# Reshaping an antibody against a sulfur carrier protein

The surface this antibody covers is made up of a helix bearing charged side chains, a nearby strand, and the loop that joins them. It belongs to the molybdopterin synthase sulfur carrier subunit of an unclassified Spirochaetota bacterium. All structures and binding changes here come from a model's predictions for each variant, not from measurements.

Target sequence: MKITIKTFASLRDAAGFDEKEIIVPEGITIDEVVRRLSVSFEGLAARKGSLLYAVNEEYARPDTVLAEGDILAMFPPVSGG

Starting antibody Fv: VH: EVQLVESGGSVVQPGRALRLSCAASGISLSDYFLYWVRQAPGKGLEWLGYIFSEGGNVYYADSVKGRFTISRDNSKNTLYLQMNSLRIEDTAVYYCAKDFPGESSSFFAMDVWGQGTTVTVSS VL: QSVLTQPRSVSGSPGQSVTISCTGTSSDVGRFSFVSWYQQHPGKAPKFMIYDDSNRPSGVPDRFSGSKSGNTASLIISGLQAEDEADYYCSSVGSSNTIVFGGGTQLTVL

This is the structural model for those sequences.
Amino acid sequence: MKITIKTFASLRDAAGFDEKEIIVPEGITIDEVVRRLSVSFEGLAARKGSLLYAVNEEYARPDTVLAEGDILAMFPPVSGG
Amino acid sequence: EVQLVESGGSVVQPGRALRLSCAASGISLSDYFLYWVRQAPGKGLEWLGYIFSEGGNVYYADSVKGRFTISRDNSKNTLYLQMNSLRIEDTAVYYCAKDFPGESSSFFAMDVWGQGTTVTVSS
Amino acid sequence: QSVLTQPRSVSGSPGQSVTISCTGTSSDVGRFSFVSWYQQHPGKAPKFMIYDDSNRPSGVPDRFSGSKSGNTASLIISGLQAEDEADYYCSSVGSSNTIVFGGGTQLTVL
Repeated sequence: MKITIKTFASLRDAAGFDEKEIIVPEGITIDEVVRRLSVSFEGLAARKGSLLYAVNEEYARPDTVLAEGDILAMFPPVSGG
Repeated sequence: EVQLVESGGSVVQPGRALRLSCAASGISLSDYFLYWVRQAPGKGLEWLGYIFSEGGNVYYADSVKGRFTISRDNSKNTLYLQMNSLRIEDTAVYYCAKDFPGESSSFFAMDVWGQGTTVTVSS
Repeated sequence: QSVLTQPRSVSGSPGQSVTISCTGTSSDVGRFSFVSWYQQHPGKAPKFMIYDDSNRPSGVPDRFSGSKSGNTASLIISGLQAEDEADYYCSSVGSSNTIVFGGGTQLTVL
């Protein structure tokens, strides 16, 4: 299935992209997608445990199963909180 | 150097079972999807299935679904293929492969392959 | 039955260029994008040659290139050498979490 990954704020520099379409297996979770991205993007790997996620503009947990056409947004944590 | 090495291939009669192993060196398999692919004598490549990096999710080709089971043991850096109810048409060289994360936009590219292990099903 | 169609064989002379085609149909493949190519010498495992239609992994000579237009992907081998004589397979994502391979193309260097 095809999904779109969007990165925001400082995460764009760490990931090296703002938006990317990828082809993934049906039934994949956010965790598995982030694991693959973290293999290639060390800056992303360093932040993985603290990232926030949204699927189609709604906050999502890492164990959320993605669907065809979903937009997965990834955010760094807000500092100063 | 990254290497995958398959083992366990042999000559068996129809209806029997075999277990193949794929051991990795030079890399930890725990972050990769892993694949089994076979090639019958004189034929092309046939994908058999894949398993997610932490296990749990496994997908099979229709030709082997219900007869073959893919599993992995990340602590042993090893992928397995349990083959039950073997048929003559299962005769092939069996390869394991790992996915190519990073620059690829597809989870379905296979960058490192083992050299294969031969299974012959014959009466 | 292969859902990716490749010519059975192609041939070329040393120093020339050859093109190996891989054609998918939208009804049979589910998705014909991010095509990969593999080279296989007799008795050997497949070797990863092209990913994402046109990208070369590290260590693959630049005389190997890939392209895709519509439902046809192409592997182009320029400056053909004797060691390029091998079987070549394309692959793509099939439907329902499957991977499909083309039937393979035997390249002969004359």

Antibody residues are marked VH (heavy chain) or VL (light chain), and unmarked residues belong to the target. Numbering is sequential along each chain. Each candidate applies its swaps to the running best, initially the starting design.

1. The first candidate is VH Ser53Arg + VH Phe107His. The serine hydrogen-bonds to Glu32, while the phenylalanine pairs backbones with Ile23 and rests against Val24, Pro25, Ile28 and Arg36. The predicted binding verdict is strongly unfavorable. The model cannot place this antibody reliably, so new contacts are unknown. Putting a smaller, polar ring on a largely hydrophobic patch may hurt, as may crowding by the arginine.

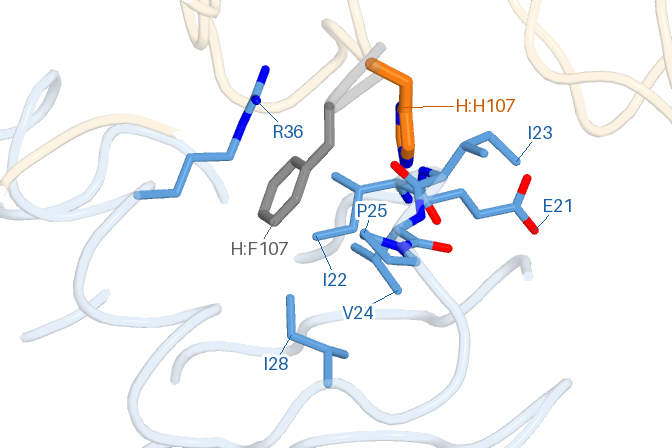
VH Phe107His, laid onto the earlier design's pose beside Ile23, Val24, Pro25, Ile28 and Arg36, with the old side chain gray, the new one orange and target residues blue. Throughout, dashed lines are the polar contacts of just the one model drawn; the discussion ignores those that don't recur across predictions.

2. VH Asp99Ala + VH Ser104Asn replaces an aspartate salt-bridged to Arg36 and a serine with no steady contact. After these swaps, the binder is expected to lose affinity relative to the running best. The alanine makes no lasting contact, and the asparagine only grazes Glu21 and Ile22. The missing salt bridge is the likelier cause.

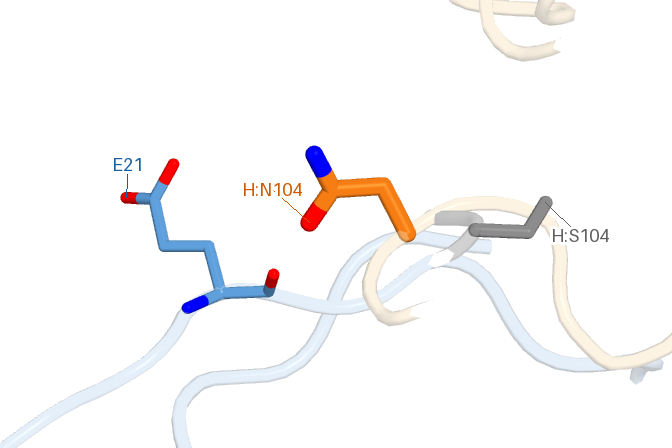
VH Ser104Asn near Glu21, with the old binder laid onto the new pose.

3. In VH Ser30His + VH Ser105Thr, the first serine brushes Arg35 and the second shares a backbone hydrogen bond with Ile23. The modelled effect on binding is detrimental. The histidine still only brushes Arg35, while the threonine leans on Ile22 without the bond to Ile23. Its branched side chain may disturb the loop's alignment with the target strand.

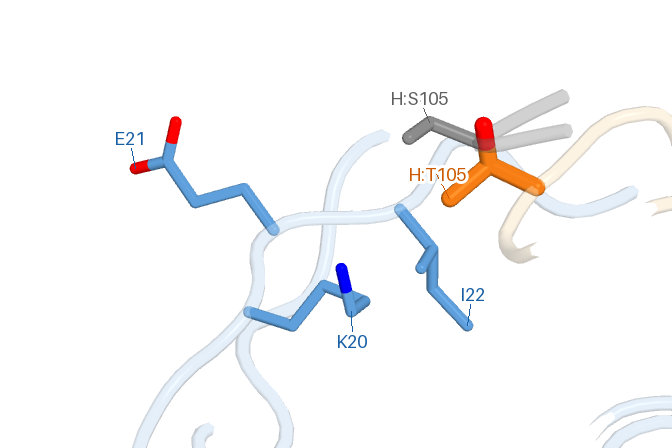
VH Ser105Thr beside Lys20, Glu21 and Ile22.

4. The binder is changed by VH Gly102Asp + VL Asn97Asp. The glycine's backbone hydrogen-bonds to Ser40; the asparagine touches Pro25 and Glu26 and bonds to the latter's backbone. What follows is a large predicted impairment, with no dependable bound arrangement. A negative charge beside Glu26 could be repelled, and replacing glycine could strain the third VH loop.

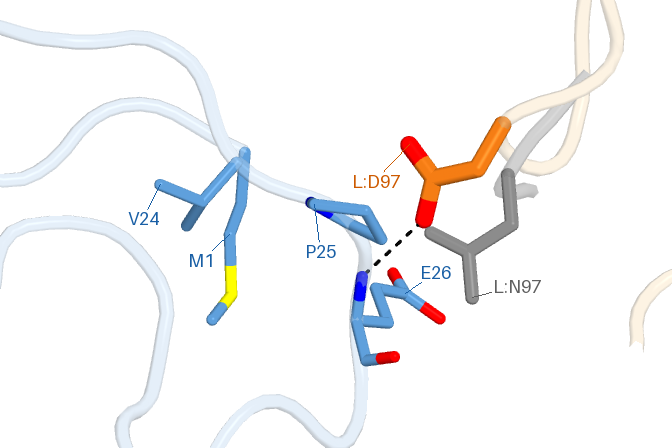
VL Asn97Asp with Met1, Val24, Pro25 and Glu26.

5. This candidate combines VH Phe52Ser + VH Tyr59Glu + VL Phe34Trp + VL Asn97Leu. VH Phe52 covers Pro25, Ile28 and Glu32, VL Phe34 touches Ile23, and the tyrosine and asparagine both bond to the backbone of Glu26. The computed verdict is strongly unfavorable, and no trustworthy pose emerges. Stripping the target loop of aromatic cover and hydrogen bonds is a plausible cause, though no single swap can be blamed.

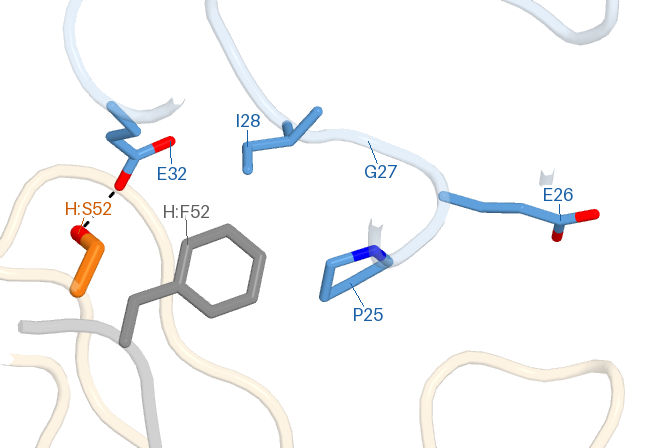
VH Phe52Ser with Pro25, Glu26, Gly27, Ile28 and Glu32.

6. VH Glu54Leu + VH Glu103Arg replaces one glutamate that lies against Arg35 in a salt bridge and another that skims Lys20. The binder is predicted to gain affinity, and this becomes the running best. The leucine nestles against Glu32 and Arg35, its backbone bonding to Glu32. The arginine touches Ser40 and Phe41 and bonds to the backbone of Ser40. These contacts apparently outweigh the salt bridge, perhaps because exposed charge pairs must compete with water.

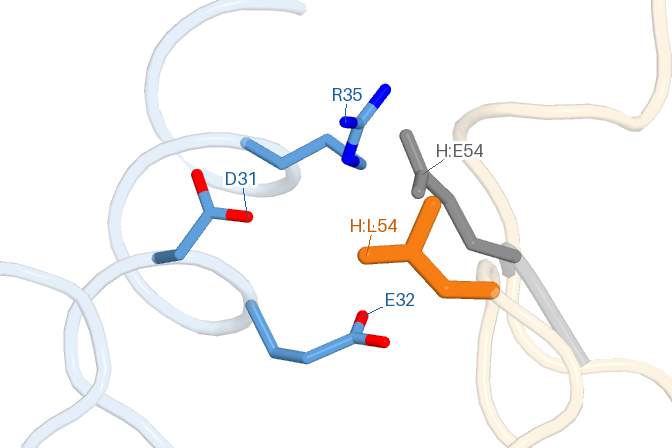
VH Glu54Leu beside the target's Asp31, Glu32 and Arg35.

7. VH Tyr50Ser + VH Leu54Gly changes a tyrosine resting on Pro25 and the new leucine on Glu32 and Arg35. The predicted effect is detrimental. The serine has no steady contact, and the glycine keeps only the backbone bond to Glu32. Elsewhere, VH Asn57 gains a bond to the backbone of Gly27, while VH Arg103 stops packing against Ser40. The shorter side chains probably leave too much surface uncovered.

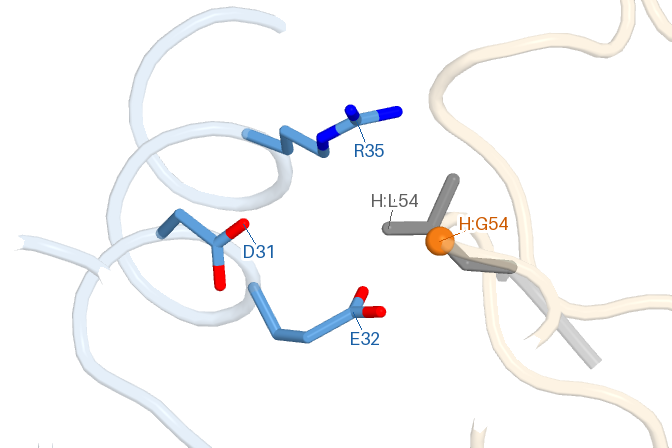
VH Leu54Gly beside the target's Asp31, Glu32 and Arg35.

8. The binder is changed by VL Ser33Pro + VL Phe34Val, where the serine has no stable contact and the phenylalanine touches Ile23. What follows is a predicted enhancement, and both swaps carry forward. Valine still reaches Ile23, and proline makes no steady contact. Neighboring VL Phe32 now meets Met1, though VH Arg103 loses packing against Ser40. A stiffer, less crowded loop may position VL Phe32 better.

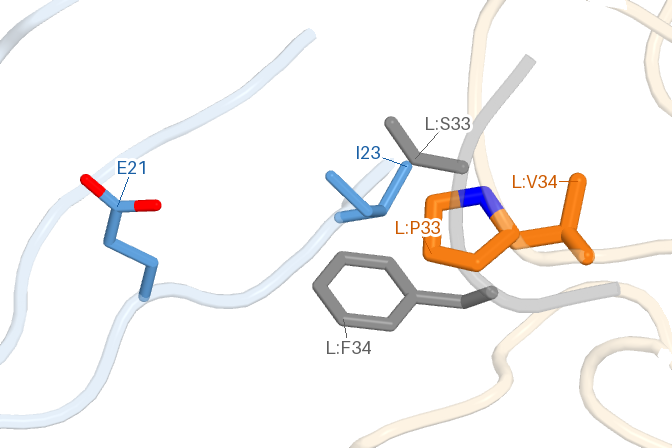
VL Ser33Pro + VL Phe34Val near Glu21 and Ile23.

9. VH Ser104Gly + VL Gly30Arg alters two residues that lack steady target contacts. The computed binding verdict is neutral, so the running best stands. The new glycine's backbone bonds to Lys20, and the arginine finds no partner. VH Phe33, VH Tyr50 and VH Phe52 gain packing on the target loop, while VH Ser53 and VH Leu54 lose their bonds to Glu32. The gains and losses may cancel.

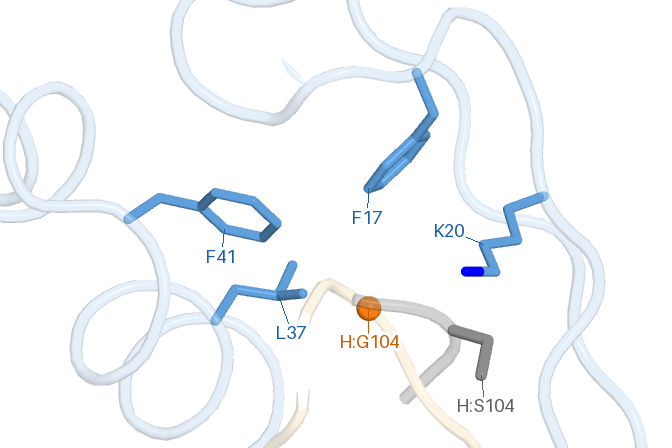
VH Ser104Gly with Phe17, Lys20, Leu37 and Phe41, the old binder laid onto the new pose.

10. Next comes VH Asp31Asn + VH Phe33Tyr + VH Leu54Asn + VH Gly102Val. The aspartate pairs with Arg35 and touches Val39, and the phenylalanine sits on Pro25. The leucine lies along the target's Asp31, Glu32 and Arg35, and the glycine bonds to Ser40. After these swaps, a large loss of affinity is expected. With no reliable pose, the cause is uncertain, but giving up both a charge pair and hydrophobic packing around Arg35 could contribute.

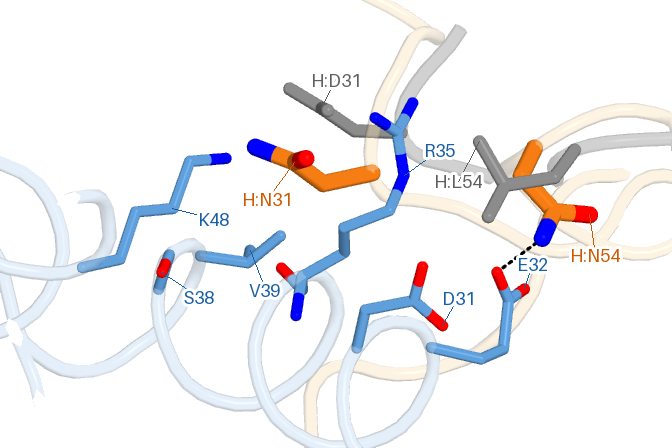
VH Asp31Asn + VH Leu54Asn with the target's Asp31, Glu32, Arg35 and Val39.

11. In VH Ser106Val + VH Phe107Asp, the serine's backbone bonds to Arg36 and the phenylalanine contacts Val24, Pro25, Ile28 and Arg36. The modelled effect is severely detrimental. Valine touches Arg36 and the aspartate's backbone bonds to it, but the ring's packing is gone. VL Phe32 also leaves Met1, Lys2 and Ile23, although VL Pro33 and VH Arg103 gain contacts. A small, charged side chain probably cannot replace a ring on this patch, even with an arginine nearby.

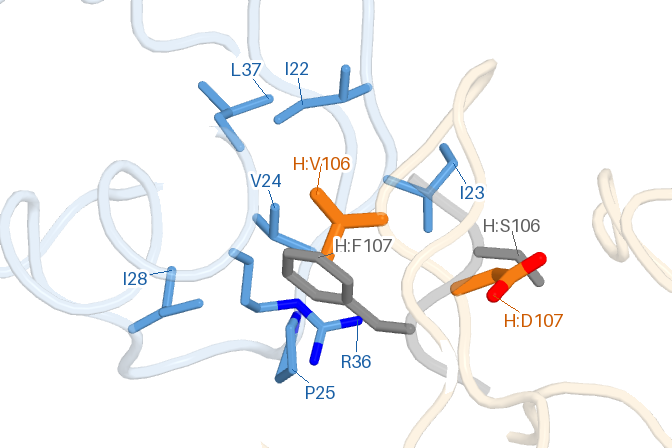
VH Ser106Val + VH Phe107Asp with Ile23, Val24, Pro25, Ile28 and Arg36.

12. The binder is changed by VH Asn57Arg + VH Pro101Val + VH Ser104Gly + VH Ala109His. The asparagine grazes Gly27, the proline rests on Arg36 and Val39, and the other two have no steady contact. Enhanced binding is predicted, making this the running best. Arginine lies against Gly27, valine keeps the proline's partners, glycine skims Phe17, Lys20 and Ile22, and histidine finds no partner. The other contact shifts match those of neutral candidate 9, which shares VH Ser104Gly. The benefit may therefore lie in the arginine's reach or a reshaped third VH loop.

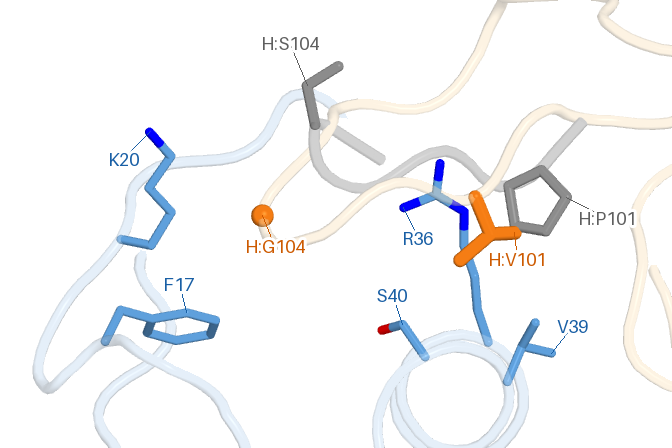
VH Pro101Val + VH Ser104Gly with Phe17, Lys20, Arg36, Val39 and Ser40.

13. VH Gly56Asp + VL Gly30Arg replaces two glycines without lasting target contacts. The predicted verdict is neutral, and neither swap is kept. The aspartate sits near the like-charged Glu32, and the new arginine stays unengaged. VH Arg57 gains a salt bridge to Glu32 and a bond to the backbone of Gly27, which may offset the repulsion and the packing lost by VH Asp31 and VH Phe33.

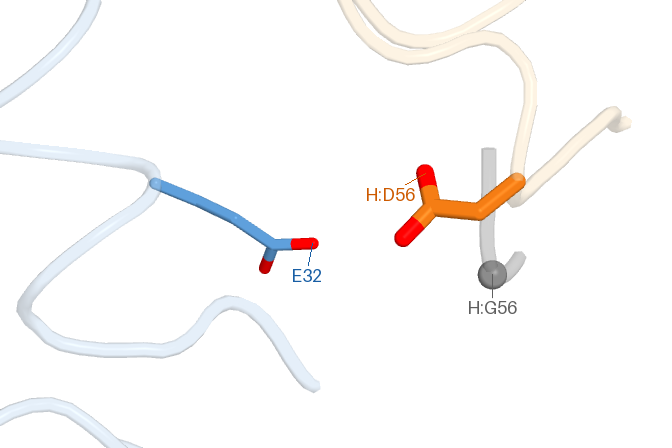
VH Gly56Asp near Glu32.

14. In VH Val58Thr + VL Ser96Gly, neither original residue steadily touches the target. The binder is expected to show about the same affinity as the running best, which stays in place. The replacements make no steady contact either, which probably explains the tolerance.

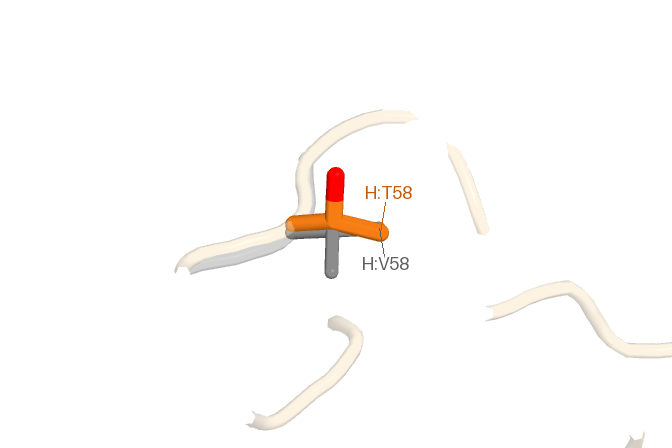
VH Val58Thr, with no target residue close enough to draw.

15. VH Ser30Phe + VH Arg57Glu changes a serine that brushes Arg35 and the arginine lying against Gly27. The computed effect on binding is detrimental. Phenylalanine settles against Arg35, but glutamate hardly reaches Gly27. VH Phe33 shifts from Ile28 to Glu32 and VH Ser53 regains its bonds to Glu32, while VH Asp31 loses packing on Arg35 and VL Asn97 loses a bond to Glu26. A negative charge may be ill suited to a region flanked by Glu26 and Glu32.

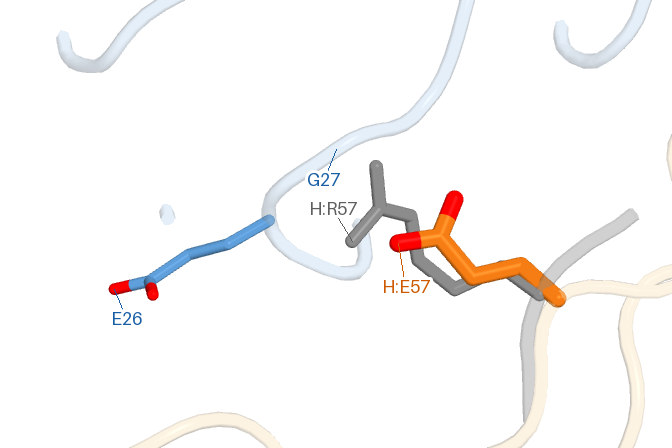
VH Arg57Glu beside Glu26 and Gly27.

16. The binder is changed by VH Gly56Asp + VL Val29Gly, at positions with no steady target contact. No net effect on binding is predicted, and the running best stands. The new glycine makes no contact of note. As in candidate 13, the aspartate approaches Glu32, VH Arg57 forms a salt bridge to it, and some packing is lost, suggesting the same trade-off.

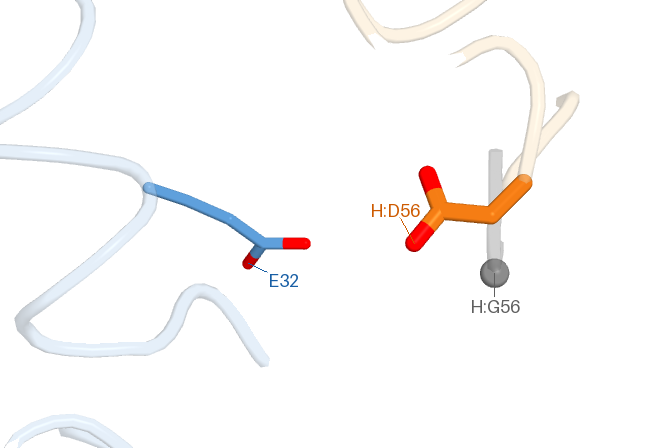
VH Gly56Asp alongside Glu32.

The best design overall is candidate 12, which has a confidently modelled interface and is predicted to bind far better than the start. It carries VH Glu54Leu + VH Asn57Arg + VH Pro101Val + VH Glu103Arg + VH Ser104Gly + VH Ala109His + VL Ser33Pro + VL Phe34Val.

Final sequence: VH: EVQLVESGGSVVQPGRALRLSCAASGISLSDYFLYWVRQAPGKGLEWLGYIFSLGGRVYYADSVKGRFTISRDNSKNTLYLQMNSLRIEDTAVYYCAKDFVGRGSSFFHMDVWGQGTTVTVSS VL: QSVLTQPRSVSGSPGQSVTISCTGTSSDVGRFPVVSWYQQHPGKAPKFMIYDDSNRPSGVPDRFSGSKSGNTASLIISGLQAEDEADYYCSSVGSSNTIVFGGGTQLTVL

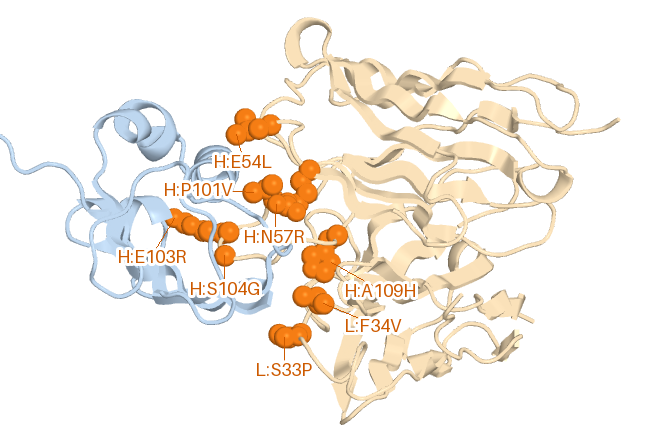
The final complex, with the target pale blue, the binder pale orange and side chains that differ from the start as orange spheres.

What does this target want? Because swaps always come in groups, single-position preferences are inferences. The predictions favor aromatic cover on the patch formed by Ile23, Val24, Pro25 and Ile28, supplied by VH Phe107 and VH Phe108 together with VH Phe33, VH Tyr50 and VH Phe52. At its edge, VL Phe32 reaches Met1, and the smaller VL Val34 suffices against Ile23 when paired with VL Pro33.

Along the helix, the model favors VH Asp31 and VH Asp99 as acidic partners for Arg35 and Arg36, with hydrophobic VH Leu54 and VH Val101 alongside. Polar VH Tyr59 and VL Asn97 hold the backbone of Glu26, and the small VH Ser105 and VH Ser106 hydrogen-bond to Arg36. Long, basic side chains suit the rim, where VH Arg57 meets Gly27 and VH Arg103 ends up bonded to the backbone of Ala15.

The predictions disfavor candidates that make VH Phe107 polar, shrink the VH side chains covering Pro25, or neutralize VH Asp31 or VH Asp99. The same goes for those that replace VH Gly102, enlarge VH Ser30, or put an acid in place of VH Arg57 or VL Asn97.